# Tuning a minibinder against YibA

The target is protein YibA from Enterobacteriaceae, and the binder is a helical minibinder of 69 residues.

Target sequence: MEVPAMSNTYQKRKASKEYGLYNKCKKLNDDELFRLLDDRNSLKRISSARVLQLRGGQDVVRLAIEFCTDKNYIRRDIGAFILGQI

Starting design: MSEEYRERFRRLVERVRRIVSRYLPPSPLLERILYHVVEVSAERYLPEPVSPEVYEELDRLVDEVLREA

Structure prediction before any mutation:
Amino acid sequence: MEVPAMSNTYQKRKASKEYGLYNKCKKLNDDELFRLLDDRNSLKRISSARVLQLRGGQDVVRLAIEFCTDKNYIRRDIGAFILGQI
Amino acid sequence: MSEEYRERFRRLVERVRRIVSRYLPPSPLLERILYHVVEVSAERYLPEPVSPEVYEELDRLVDEVLREA
Repeated sequence: MEVPAMSNTYQKRKASKEYGLYNKCKKLNDDELFRLLDDRNSLKRISSARVLQLRGGQDVVRLAIEFCTDKNYIRRDIGAFILGQI
Repeated sequence: MSEEYRERFRRLVERVRRIVSRYLPPSPLLERILYHVVEVSAERYLPEPVSPEVYEELDRLVDEVLREA
């Protein structure tokens, strides 16, 4: 067993989990996605944000700006992430 | 940081500034958003951990975009 192979396998499994969560998020409406932006699981936060980035729209931009001004650092990071991909 | 990445981040900052300006006036708040966006984007997309020197380079890039406005 080699360390490089284990690292590559780990990265492939992480990417698979992210892609699976992303596909589940694509089935959700915007209100459901907005709620997931506050989920305790960081993969759920990022996956929902990626769907919202691709959908775009004024509501997404306004929400991202609002998050960027929030007292909660986690919200500020998610808002910045959304704006960085619009 | 390479010139290719530097150009990509400059275009990102310019785009985000134009988008956010539709909702916020020129303000310290708008400026803080731009610095934060470029920081999060660099941490996401650069191939190596972001060094203090790269953070300073990115800050100057944002400053340049803001001065053009």

The binder lays two helices against a mostly helical surface. From helix 1, Val16, Ile19, Val20 and Tyr23 cover a hydrophobic patch that includes the target's Val61, Ile65 and Leu83, while Leu12 and Arg15 meet the target loop from Gly84 to Ile86. Helix 2 runs from the target's Cys68 and Thr69 past its Ala80 and Phe81.

Every structure and binding outcome here is computed rather than measured. Each variant is built on the best design so far, the baseline, and its substitutions are kept only if predicted binding improves.

## 1. E7R

The binder's Glu7, in helix 1, makes no lasting contact with the target. Here's the takeaway for E7R: predicted binding holds steady. Arginine finds no partner either, which probably explains why reversing the charge matters so little.

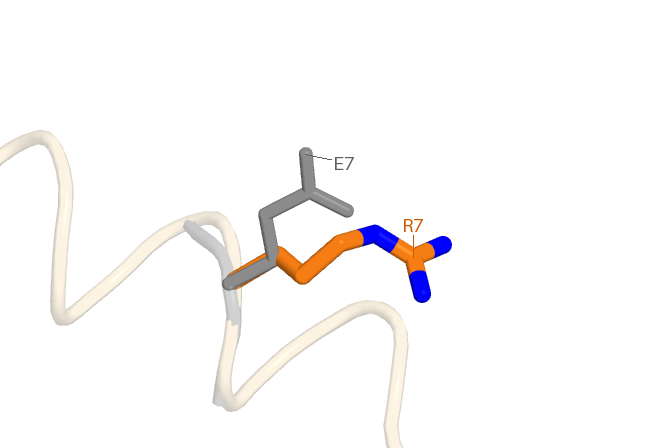
E7R, with no target residue near enough to draw; close-ups show old side chains in gray, new ones in orange and target residues in blue. Each close-up shows one of several predicted models, with close polar atoms joined by dashes; only those that persist from model to model count as bonds in the text.

## 2. H36L

In helix 2, the binder's His36 rests against the target's Arg76, Asp77 and Ala80 and hydrogen-bonds to Asp77. Introducing H36L sharply decreases predicted affinity. The variant cannot be placed reliably on the target, perhaps because a purely hydrophobic side chain suits these charged neighbors poorly.

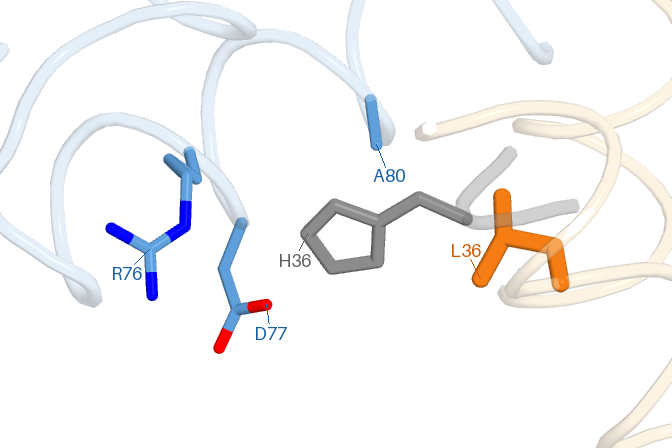
H36L laid onto the baseline pose, beside target Arg76, Asp77 and Ala80.

## 3. Y23E and H36Q

The binder's Tyr23 touches the target's Val61, Arg62 and Ile65, while His36 bonds to target Asp77. With Y23E and H36Q in place, modelled binding is about the same as the baseline's.

Glu23 forms a salt bridge with target Arg62 and a hydrogen bond to Gln58. Gln36 loses the Asp77 bond and only grazes the target's Cys68, Arg76 and Ala80. A gain may offset a loss, or both polar replacements may simply be tolerated.

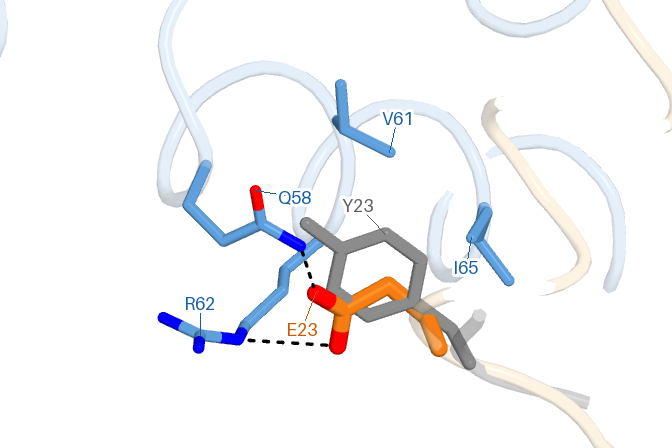
Y23E with target Gln58, Val61, Arg62 and Ile65.

## 4. I33Y and V40M

On the binder's helix 2, Ile33 meets target Cys68, and Val40 meets target Ala80 and Phe81. Predicted binding with I33Y and V40M worsens greatly. No dependable pose emerges. The larger side chains may crowd a close fit, though either could be responsible.

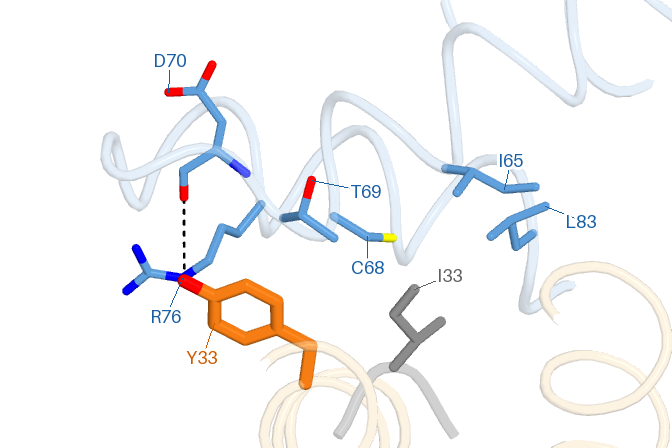
I33Y with target Ile65, Cys68, Thr69, Asp70, Arg76 and Leu83.

## 5. E31K

The binder's Glu31 also lies in helix 2, without a regular partner on the target. For E31K, the takeaway is that computed binding holds steady. Lys31 likewise stays out of the interface, so its charge probably goes largely unfelt.

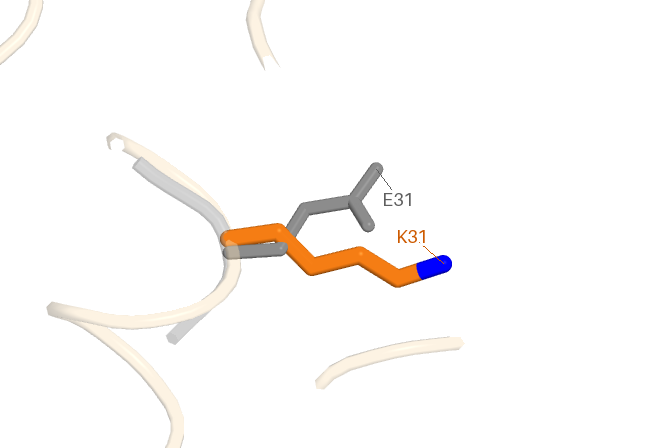
E31K, with no target residue close enough to show.

## 6. L12G and I33V

The binder's Leu12 lies against target Gly84, and its Ile33 against target Cys68. Introducing L12G and I33V greatly lowers predicted affinity, leaving the binder's placement uncertain. Both remove hydrophobic surface, and glycine may also loosen helix 1, but their effects cannot be separated.

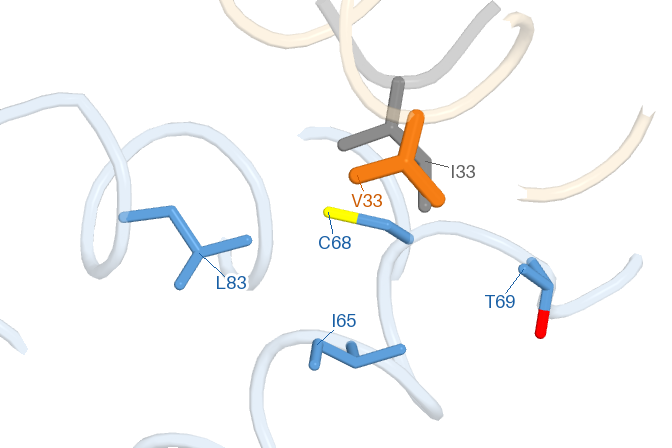
I33V with target Ile65, Cys68, Thr69 and Leu83.

## 7. I19L

In helix 1, the binder's Ile19 contacts the target's Val61 and Ile86. With I19L in place, expected binding roughly matches the baseline's. Leucine reaches the same partners, as seems reasonable for a hydrophobic side chain of equal size.

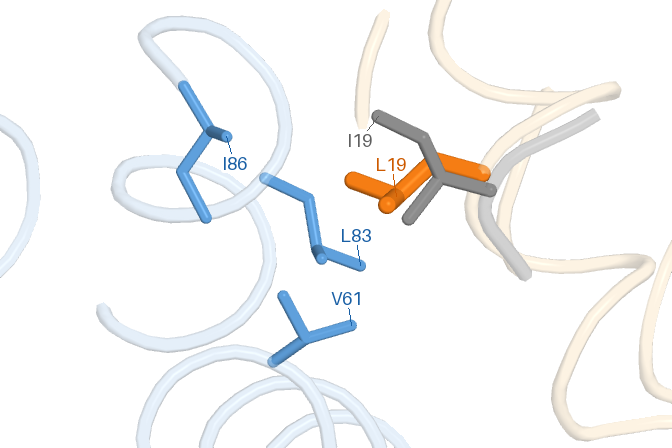
I19L with target Val61, Leu83 and Ile86.

## 8. Y23H

The ring of the binder's Tyr23 covers target Val61, Arg62 and Ile65. Predicted binding with Y23H holds. Histidine gives up Arg62 but keeps the other two, suggesting that a smaller polar ring is enough.

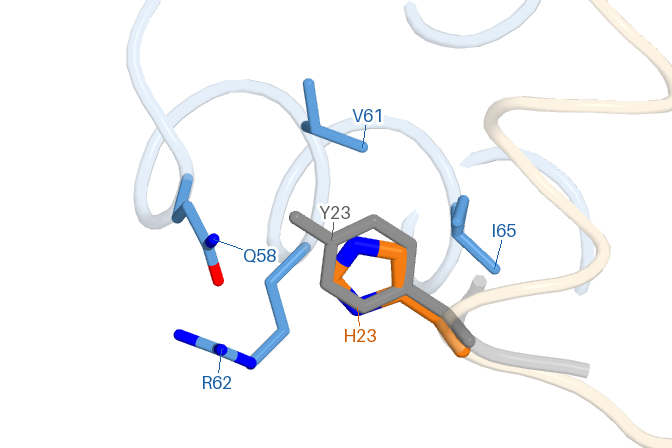
Y23H with target Gln58, Val61, Arg62 and Ile65.

## 9. R44Y

The binder's Arg44, in helix 2, leans on target Phe81 and lies close to target Arg50. The verdict on R44Y: predicted binding improves, and this variant becomes the baseline. Tyr44 keeps the Phe81 contact. The likely benefit is that two positive charges no longer sit together, and an aromatic ring may also suit the neighboring phenylalanine.

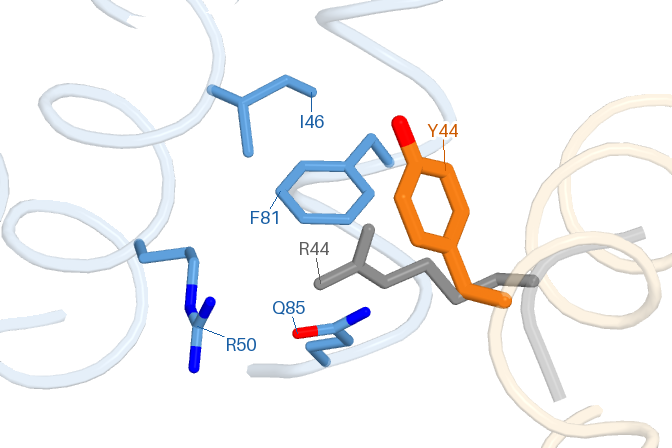
R44Y with target Ile46, Arg50, Phe81 and Gln85.

## 10. V37W and Y45N

The binder's Val37 nestles against target Ala80 and Leu83, and its Tyr45 rests on target Gln85. Introducing V37W and Y45N decreases computed affinity steeply. No trustworthy arrangement is found. Tryptophan may be too bulky for valine's place, asparagine too short to replace tyrosine, or both.

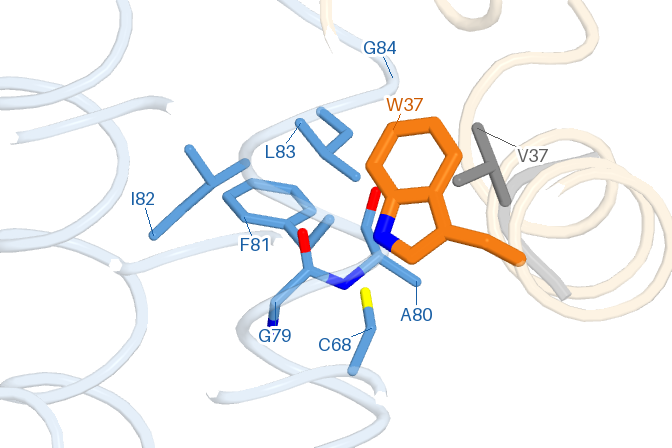
V37W laid onto the baseline pose, with target Cys68 and Gly79 through Gly84.

## 11. H36L

In the baseline carrying Tyr44, the binder's His36 still hydrogen-bonds to target Asp77. With H36L in place, predicted binding is far weaker than the baseline's. The pose is again unresolved, so the gain at position 44 apparently cannot cover this loss.

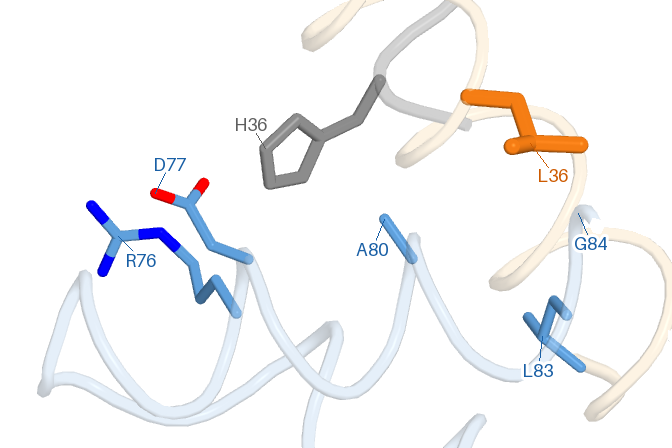
H36L overlaid on the baseline pose, with target Arg76, Asp77, Ala80, Leu83 and Gly84.

## 12. E7R and P52R

Neither the binder's Glu7 nor its Pro52, in helix 3, consistently touches the target. Modelled binding with E7R and P52R improves, and both join the baseline.

The pose shifts, yet neither arginine settles onto the target, so their contacts do not explain the gain. E7R alone was neutral on the starting design, which hints at a role for replacing proline, but P52R is not tested alone.

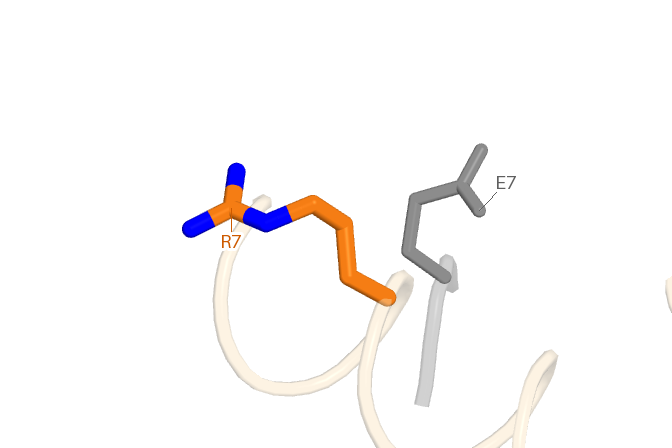
E7R, with no target residue within drawing range.

## 13. H36L

In the shifted pose, the binder's His36 retains target Arg76, Asp77 and Ala80 as partners. The takeaway for H36L here: predicted binding deteriorates badly. Once more there is no reliable pose, consistent with this site needing a polar side chain.

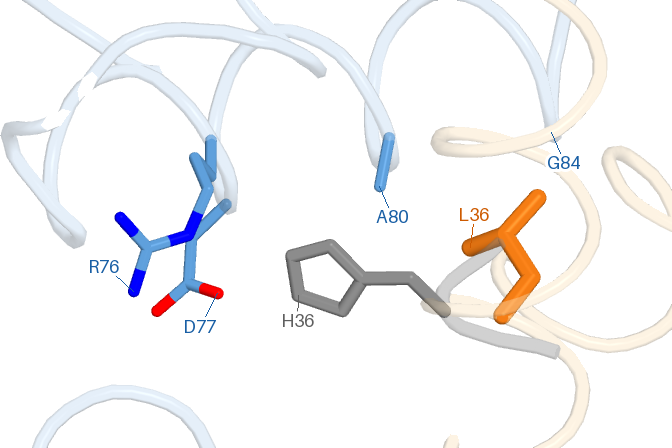
H36L placed on the baseline pose, with target Arg76, Asp77, Ala80 and Gly84.

## 14. I19L

The binder's Ile19 now touches only target Val61. Introducing I19L increases predicted affinity, and the substitution is carried forward.

Leu19 still meets Val61, but the binder moves, bringing its Tyr5, Arg8 and Phe9 onto target Ile86. In exchange, its Arg15, Tyr23 and Leu24 lose their respective contacts with target Gly84, Val61 and Ile65. Leucine's different branching may let helix 1 settle more favorably. The same swap was neutral in variant 7, so its value seems to depend on the intervening substitutions.

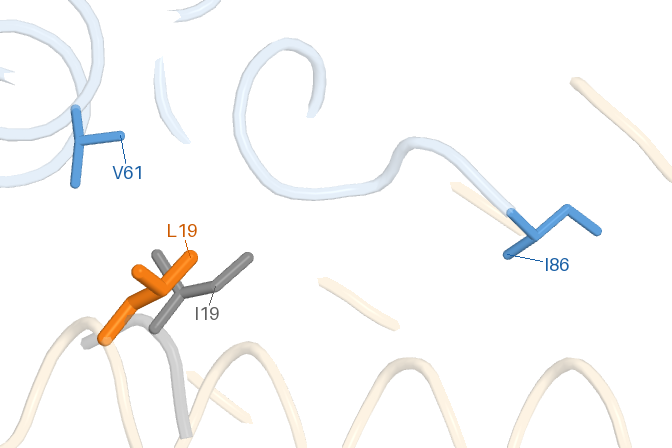
I19L with target Val61 and Ile86.

## 15. L12T and L29N

The binder's Leu12 contacts target Gly84 and Ile86, while Leu29, in helix 2, contacts target Thr69. With L12T and L29N in place, computed binding is weaker than the baseline's.

Thr12 keeps only Gly84, and Asn29 disengages. The pose shifts, and the binder's Tyr5, Arg8 and Phe9 leave Ile86, although its Arg15 gains backbone hydrogen bonds. Lost hydrophobic contact at either position could be the cause.

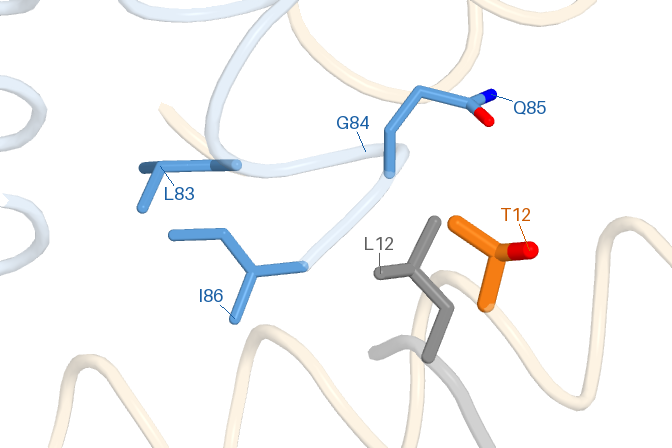
L12T with target Leu83, Gly84, Gln85 and Ile86.

## 16. Y23F

The binder's Tyr23 now lies against target Arg62 and Ile65. Predicted binding with Y23F worsens. Phenylalanine adds contacts with target Gln58 and Val61, but the binder's Tyr5, Arg8 and Phe9 lose target Ile86. Since histidine and glutamate (alongside H36Q) were tolerated earlier, a polar group here may help position the helix.

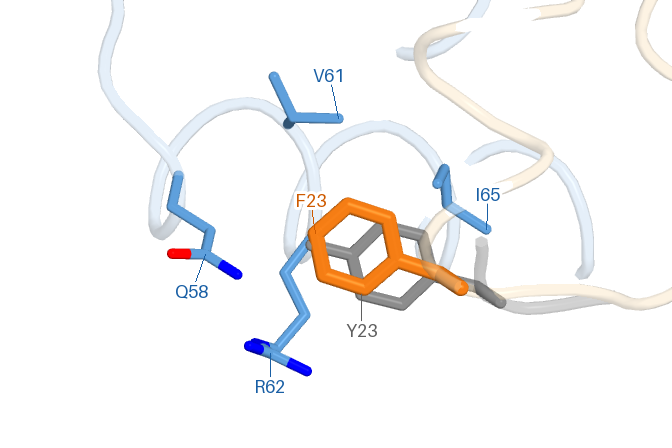
Y23F with target Gln58, Val61, Arg62 and Ile65.

## 17. R15I

From helix 1, the binder's Arg15 hydrogen-bonds to the backbone of target Leu83 and Gln85. Here's the takeaway for R15I: predicted binding deteriorates sharply.

Ile15 makes no stable contact, and the pose shifts. The binder's Tyr5, Arg8 and Phe9 come off target Ile86, despite new contacts from its Leu24 and Tyr45. Arginine probably anchors the target loop through a reach and hydrogen bonding that isoleucine cannot supply.

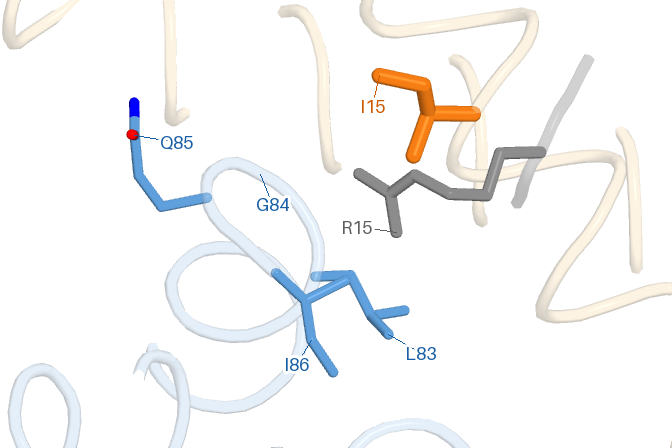
R15I with target Leu83, Gly84, Gln85 and Ile86.

## What YibA wants from a binder

The best design is variant 14, which carries E7R, I19L, R44Y and P52R. It is predicted to bind far better than the start, with a confidently modelled interface.

Final design: MSEEYRRRFRRLVERVRRLVSRYLPPSPLLERILYHVVEVSAEYYLPEPVSREVYEELDRLVDEVLREA

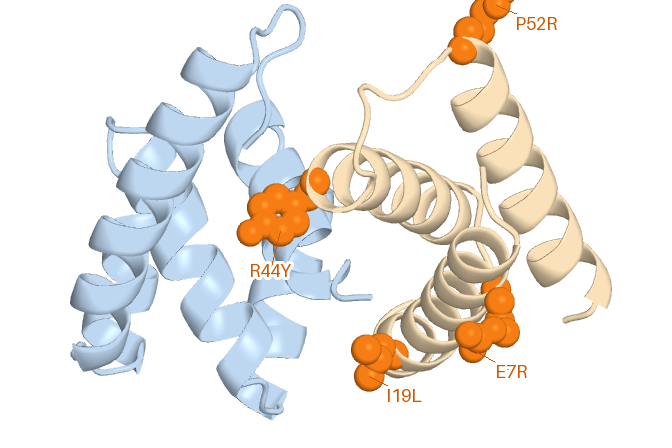
The final complex, with the target pale blue, the binder pale orange and side chains that differ from the start as orange spheres.

On the binder's helix 1, the predictions favor Arg15 bonding to the target's backbone, surrounded by hydrophobic residues at 12, 16, 19 and 20. Leucine is preferred at 19 once the other substitutions are present, in a pose where Tyr5, Arg8 and Phe9 gather around target Ile86. Position 23 appears to want some polarity.

On helix 2, they favor a polar residue, such as histidine, at 36 beside target Asp77, the original aliphatic residues at 29, 33, 37 and 40, and tyrosine over arginine at 44 near target Arg50. The binder's Tyr45 adds hydrogen bonds to target Arg50 and Gln53. Away from the interface, the arginines at 7 and 52 help as a pair, for unclear reasons.

The predictions argue against leucine at 36, isoleucine at 15 and phenylalanine at 23. On the less certain evidence of paired substitutions, they also discourage adding bulk at 33, 37 or 40 and trading the contacts at 12, 29, 33 or 45 for smaller or more polar side chains.